# Side-chain requirements of a nanobody against a bacterial rhodanese domain

The nanobody studied here covers a mixed surface on a bacterial rhodanese domain-containing protein, where hydrophobic side chains and exposed backbone groups lie between loops bearing acidic residues. Every structure and binding outcome below is computed, with no measured affinity behind it.

Target sequence: MYMVRNITKDELKDMMDSGESFVLVNVLDPADFENEHICGSINIPASTIARDALDILNKDDTIILYCSGAKCTASGIASEKLDALGFSDVWRYEGGVEEWKNSGYCVEGLAYRGKVA

Starting nanobody: QVQLVESGGGLVQAGGSLRLSCAASGFGLRILGAWWYRQAPGKEREWVAAIYSPSGSTWYADSVKGRFTISRDNAKNTVYLQMNSLKPEDTAVYYCNVLARAEGGRSRYYWGQGTQVTVSA

Modelled complex:
Amino acid sequence: MYMVRNITKDELKDMMDSGESFVLVNVLDPADFENEHICGSINIPASTIARDALDILNKDDTIILYCSGAKCTASGIASEKLDALGFSDVWRYEGGVEEWKNSGYCVEGLAYRGKVA
Amino acid sequence: QVQLVESGGGLVQAGGSLRLSCAASGFGLRILGAWWYRQAPGKEREWVAAIYSPSGSTWYADSVKGRFTISRDNAKNTVYLQMNSLKPEDTAVYYCNVLARAEGGRSRYYWGQGTQVTVSA
Repeated sequence: MYMVRNITKDELKDMMDSGESFVLVNVLDPADFENEHICGSINIPASTIARDALDILNKDDTIILYCSGAKCTASGIASEKLDALGFSDVWRYEGGVEEWKNSGYCVEGLAYRGKVA
Repeated sequence: QVQLVESGGGLVQAGGSLRLSCAASGFGLRILGAWWYRQAPGKEREWVAAIYSPSGSTWYADSVKGRFTISRDNAKNTVYLQMNSLKPEDTAVYYCNVLARAEGGRSRYYWGQGTQVTVSA
């Protein structure tokens, strides 16, 4: 059985502040990403990640996937697709954009005003 | 490994312009995204602008929209922040942040050393 590896808000914030090696990936569709996403993210939609991931990422990268929030399943779907491709260090941030924004942390995009806590 | 060198800061009068540069060097370098942040004395670090690769989309904080432009030159692996119509409130140390991978390495975020921008009234 595939076991989902999760990272908390505090753990993600610590990684960002310490300069650890990782890639933060928003797995929503491009329109949702352009509207609002966590600062420092790239976008690889869950629907196309099996096709596109090897062109963008290395299999040994530490990859953190997220989407809109706790009710969003897209990051779980994306993690399964990456696992099937042989990515070995994949994590989910289930709190997503909603939790990050509500914590006063940096979110960017067409809807956001550029606030950093 | 990747090295970032920021330049272009300095002292300027209100209404003036500066262009910040962030040159990234590394063997087989691929840049996935770049950001500018700033930090004024006694304040928390504030996001300013982002450029997302590969789409080239750009994003700005409301406080700089219409005045600042982020861009990149892929041939030079350099990210720029053109700052126009500068205000005293723009006074800060400006930091470049880059998500990149050198050949043989893992993808990671790199920070520049910071460059001072001072805008006098």

Numbering is sequential along each chain and follows no antibody scheme. Initially, the binder's CDR3 lies along target G19 to L24 and reaches D61 and D89, CDR2 covers I42 and N43, and binder W35 and W47 meet target E108. Each candidate is made from, and compared with, the best design so far, called the parent sequence.

## 1. R101->S/Y109->G

Given R101->S/Y109->G, the model expects greatly diminished binding. In the parent's CDR3, R101 forms a salt bridge with target D61, while Y109 rests against target F22 and G40 and hydrogen-bonds to the L24 and G40 backbone. The candidate cannot be placed reliably, and losing either the charge or the ring could be responsible.

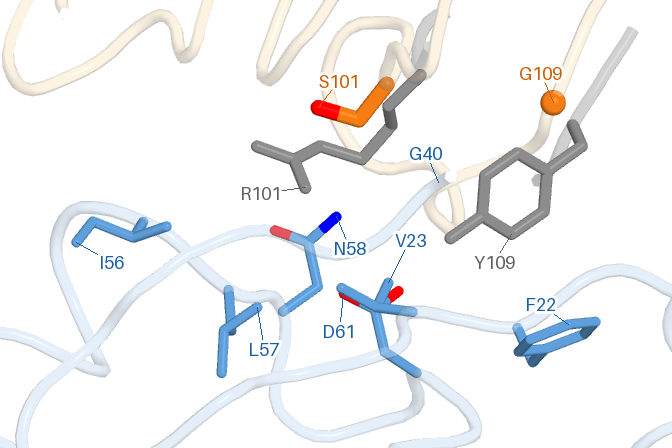
Y109->G and R101->S near target F22, G40 and D61, with old side chains gray, new ones orange and target residues blue. Each close-up shows one of several predicted models, with close polar atoms joined by dashes; the text follows the consensus of the predictions, so the two can differ.

## 2. Y52->F/R108->K

Owing to Y52->F/R108->K, the predicted complex strengthens, and this candidate becomes the parent sequence. In CDR2, F52 retains contact with target I42 but loses the hydrogen bond to the N43 backbone. In CDR3, K108 stays against target S21 without arginine's bond to the G19 backbone. Target E108 now hydrogen-bonds to binder Y37 instead of W35 and W47. The lost bonds appear dispensable, although the contacts do not explain the gain.

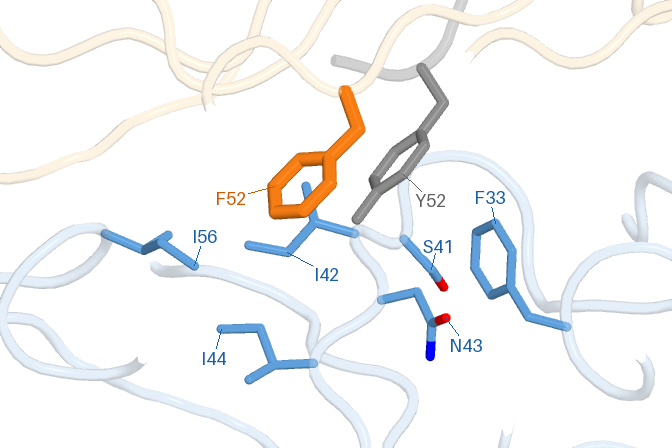
Y52->F beside target F33, I42, N43 and I56.

## 3. L99->F/Y109->R

In predicted binding, the L99->F/Y109->R candidate falls far short of the parent sequence. Binder L99 and Y109 normally cover target V23, F22 and G40, and no dependable arrangement emerges once they are replaced. Phenylalanine may crowd V23, and a flexible, charged arginine probably substitutes poorly for the tyrosine ring.

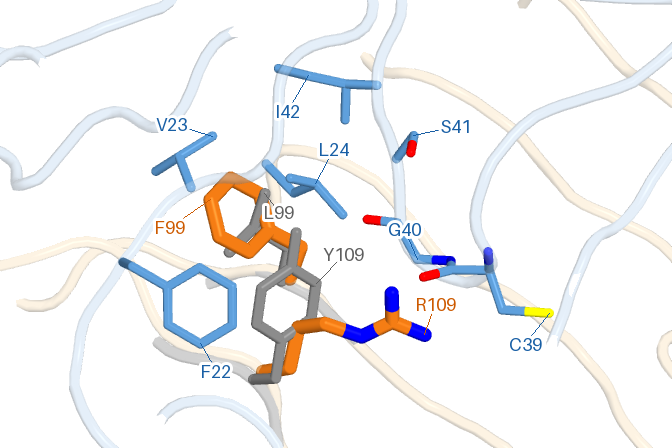
Y109->R and L99->F laid onto the parent's pose, near target F22, V23 and G40.

## 4. W59->F/Y109->E

According to the prediction, W59->F/Y109->E binds far worse than the parent sequence, and its position on the target is uncertain. Phenylalanine shrinks the CDR2 ring that lay against target F33 and E34. Glutamate at 109 would bring a negative charge beside target F22, plausibly paying to shed water without gaining a partner.

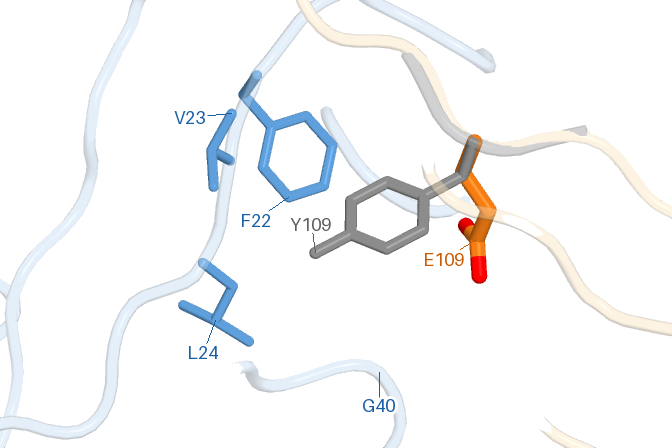
Y109->E superimposed on the parent's pose, beside target F22, L24 and G40.

## 5. L32->D/R106->Y

Given L32->D/R106->Y, expected binding is sharply reduced, with no reliable placement. In the parent, R106 of CDR3 pairs with target D89 and hydrogen-bonds to T62 and the D60 backbone, while L32 of CDR1 grazes target I42 and I56. Tyrosine cannot supply the salt bridge, and aspartate puts a charge near hydrophobic residues. Either could account for the loss.

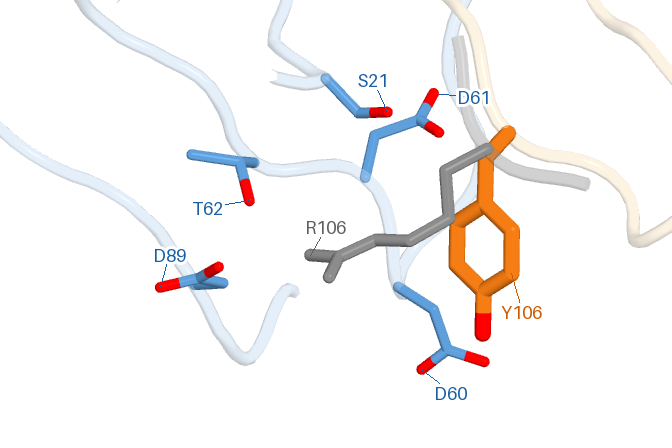
R106->Y laid onto the parent's pose, near target D60, T62 and D89.

## 6. R106->K/S107->D

With R106->K/S107->D, the modelled complex weakens. K106 keeps only glancing contacts in place of arginine's polar network. S107 had hydrogen-bonded to target D61 through both side chain and backbone, and to the F22 backbone. Of these bonds, D107 keeps only the one from its backbone to D61, and binder R101 also loses its salt bridge to D61. Repulsion between the neighboring aspartates is a likely cause.

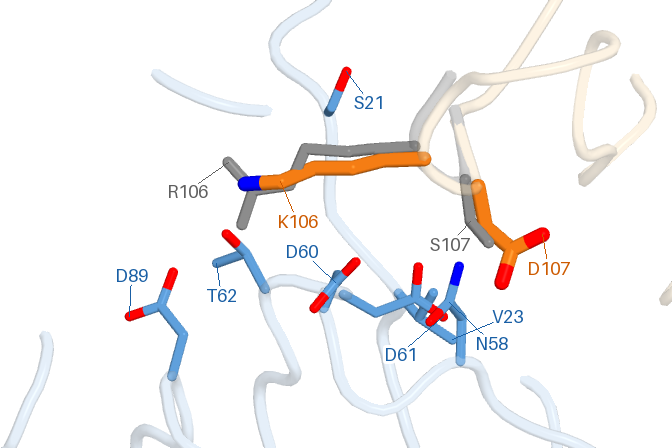
S107->D and R106->K near target V23, D61, T62 and D89.

## 7. L32->I/F52->Y

Predicted binding of L32->I/F52->Y roughly parallels that of the parent sequence, which is retained. I32 settles against target I42, Y52 recovers its bond to the N43 backbone, and binder W35 again bonds to target E108. Binder P54, however, leaves target I56. Additional hydrogen bonds need not bring a net gain, perhaps because they replace bonds to water.

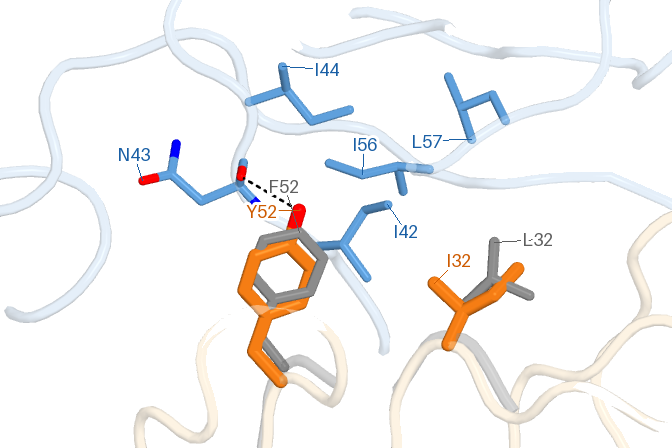
F52->Y and L32->I beside target I42, N43 and I56.

## 8. S55->T/R106->K

According to the prediction, S55->T/R106->K binds better than the parent sequence, and both substitutions are carried forward. Position 55 in CDR2 makes no persistent target contact with either side chain. K106 only brushes target S21 and D60 to T62, giving up the D89 salt bridge, so the contacts leave the improvement unexplained. Since lysine is tolerated here, S107->D becomes the likelier liability in candidate 6.

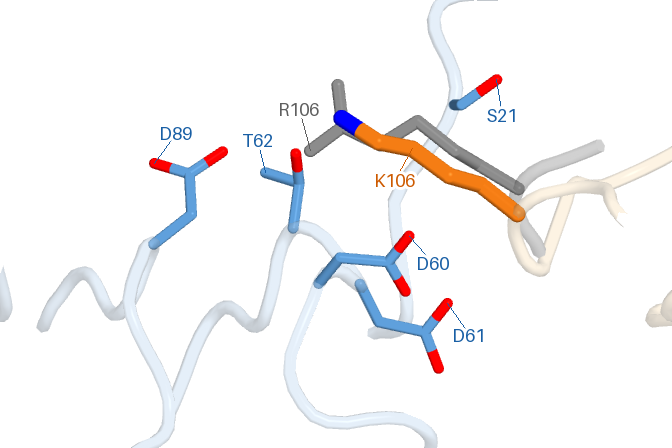
R106->K among target S21, D60, D61, T62 and D89.

## 9. S53->L/G105->E

Given S53->L/G105->E, the model expects improved binding, and the pair joins the parent sequence. Neither position 53 in CDR2 nor 105 in CDR3 touches the target consistently, before or after. An indirect effect on loop shape is conceivable, since replacing glycine restricts the backbone, but no contact demonstrates it.

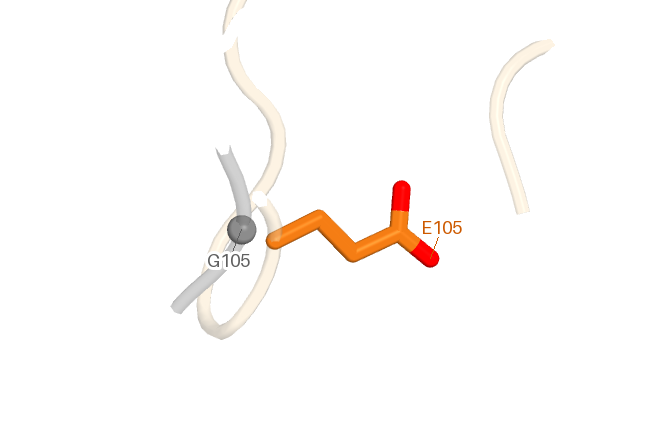
G105->E, with no target residue close enough to be drawn.

## 10. R30->T/S107->G

Owing to R30->T/S107->G, the computed complex weakens. In CDR1, the long R30 side chain reaches the backbone of target D55 and I56, whereas threonine makes no lasting contact. G107 preserves the main-chain bonds to target F22 and D61 but lacks the hydroxyl that also engaged D61. Both losses plausibly contribute, despite a new contact between binder D62 and target R113.

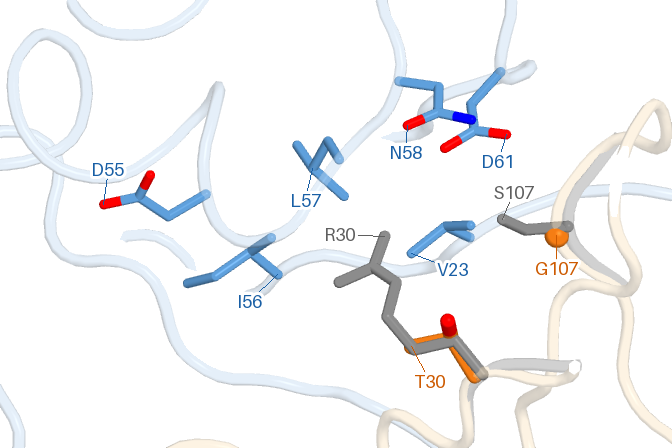
S107->G and R30->T near target D55, I56 and D61.

## 11. S107->N/Y109->D

The S107->N/Y109->D candidate is predicted to underperform the parent sequence by a wide margin, and its bound geometry is unresolved. Asparagine adds bulk where serine fitted against target D61. Aspartate at 109 removes the ring from target F22 and is probably too short to reproduce tyrosine's bonds to the target backbone.

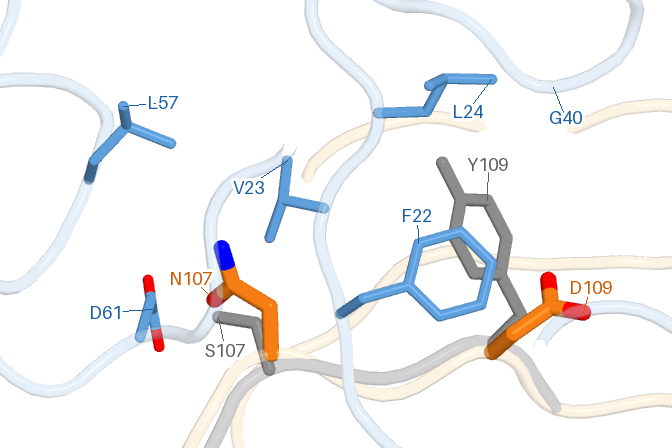
Y109->D and S107->N overlaid on the parent's pose, near target F22, L24, G40 and D61.

## 12. R101->V/Y109->F

According to the prediction, R101->V/Y109->F binds far worse than the parent sequence. F109 still lies against target F22 and G40, but without a hydroxyl it cannot bond to the L24 and G40 backbone. V101 forfeits the salt bridges to target D60 and D61. The binder shifts, losing the bond from S107 to target F22 and a salt bridge that K106 makes with target D89 in the current parent. The ring alone may be insufficient, although the simultaneous loss of R101 prevents a firm conclusion.

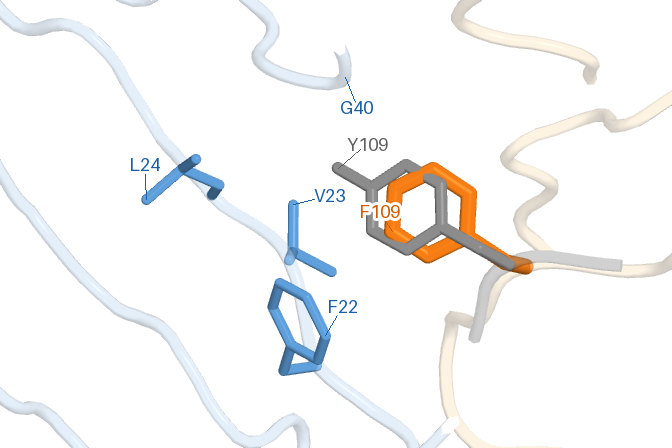
Y109->F beside target F22, V23, L24 and G40.

## 13. F52->L/K108->V

Given F52->L/K108->V, the model expects much poorer binding. Local contacts survive, with L52 against target I42 and now F33, and V108 against S21. The losses lie elsewhere: binder R30 releases the target I56 backbone, K106 parts from D89, and S107 loses its bond to F22. The aromatic ring at 52 or the long side chain at 108 may therefore help seat the surrounding loops.

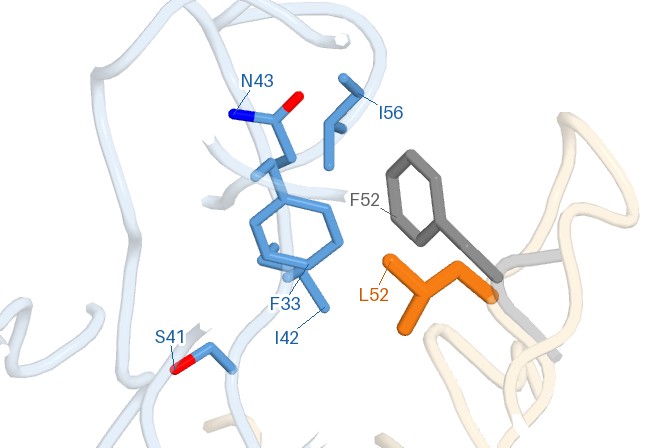
F52->L near target F33, I42 and I56.

## 14. F52->G/Y109->I

With F52->G/Y109->I, the predicted complex weakens severely and has no trustworthy geometry. Glycine removes the side chain covering target I42, while branched isoleucine offers neither a flat ring to target F22 nor a hydroxyl to the nearby backbone. Both regions probably suffer.

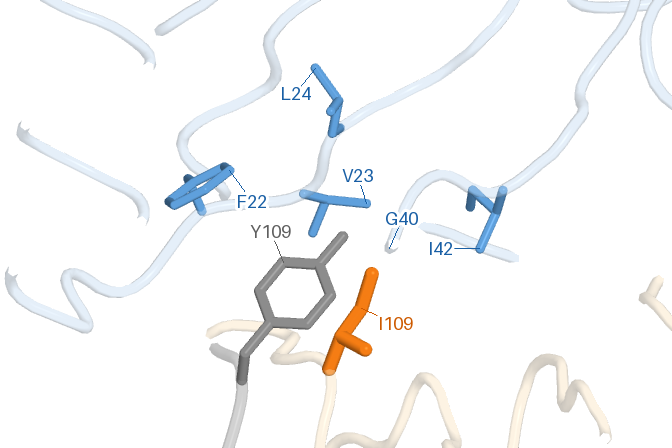
Y109->I near target F22, L24, G40 and I42.

## 15. K106->R/S107->Q

In computed binding, K106->R/S107->Q underperforms the parent sequence. R106 keeps target T62 and D89 and adds a bond to the D60 backbone. Q107 retains its main-chain bonds and leans on target V23 and D61, but loses the side-chain bond to D61. Elsewhere, binder R30 releases the target I56 backbone, although D62 and R101 gain polar contacts. Glutamine may simply be too long for a site that suits serine.

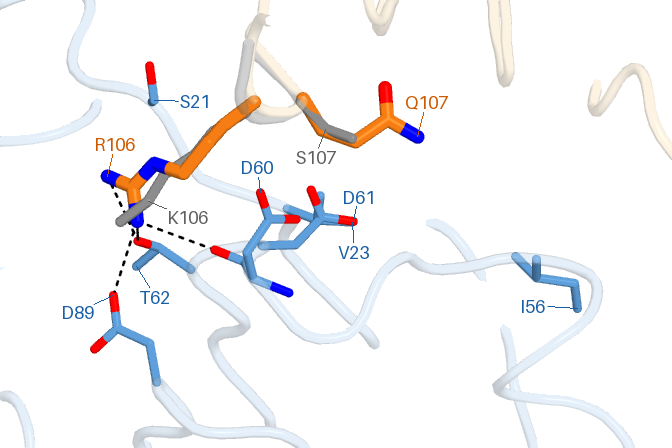
K106->R and S107->Q near target V23, D60, D61, T62 and D89.

## 16. A50->L/K106->R

According to the prediction, A50->L/K106->R binds better than the parent sequence and replaces it. In CDR2, A50 only skimmed target E108, whereas L50 reaches F33. Binder W35, Y37 and W47 gain packing against target I42, E108 and G109, respectively, and R106 again adds the D60 backbone bond. Leucine plausibly fills spare space, though its contribution is not isolated. The result also points to glutamine as the likelier problem in candidate 15.

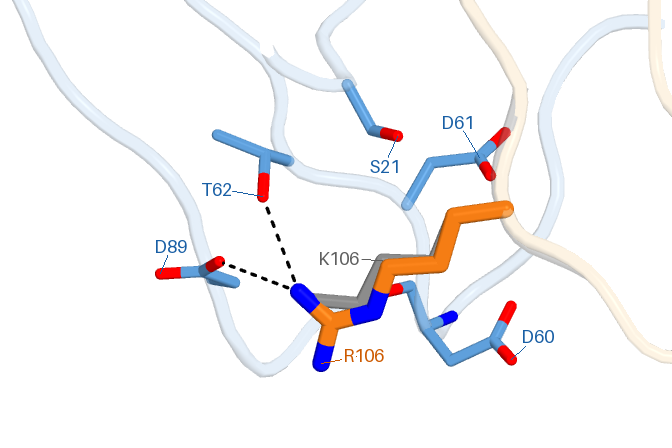
K106->R beside target D60, T62 and D89.

## The resulting design and the target's preferences

Candidate 16 is the best design overall, with predicted binding far better than that of the starting nanobody. It carries A50->L/Y52->F/S53->L/S55->T/G105->E/R108->K, position 106 having returned to arginine.

Final sequence: QVQLVESGGGLVQAGGSLRLSCAASGFGLRILGAWWYRQAPGKEREWVALIFLPTGSTWYADSVKGRFTISRDNAKNTVYLQMNSLKPEDTAVYYCNVLARAEGERSKYYWGQGTQVTVSA

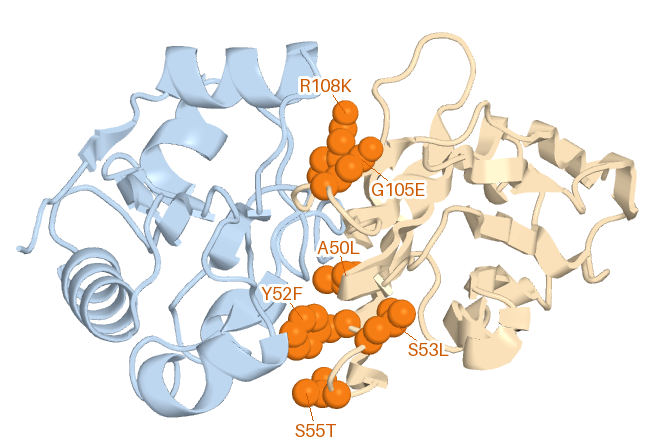
The final complex, with the target pale blue, the binder pale orange and side chains that differ from the start as orange spheres.

Because substitutions always come in pairs, preferences at single positions remain inferences. The predictions most consistently favor tyrosine at binder position 109, with its ring against target F22 and its hydroxyl at the L24 and G40 backbone. Every candidate lacking it fares far worse. Facing target D60, D61 and D89, they favor arginine at 101, arginine or lysine at 106, and a small hydrogen-bonding serine at 107.

Over target F33, I42 and I56, the predictions favor hydrophobic cover from binder L50, W59, an aromatic residue at 52, and leucine or isoleucine at 32. Binder R30 and K108 reach exposed target backbone, while W35, Y37 and W47, which are never varied, surround target E108. The changes to avoid are replacing Y109, removing positive charge from 101 or 106, introducing aspartate at 32 or 107, otherwise resizing S107, and trimming the ring at 52 or the long side chains at 30 and 108.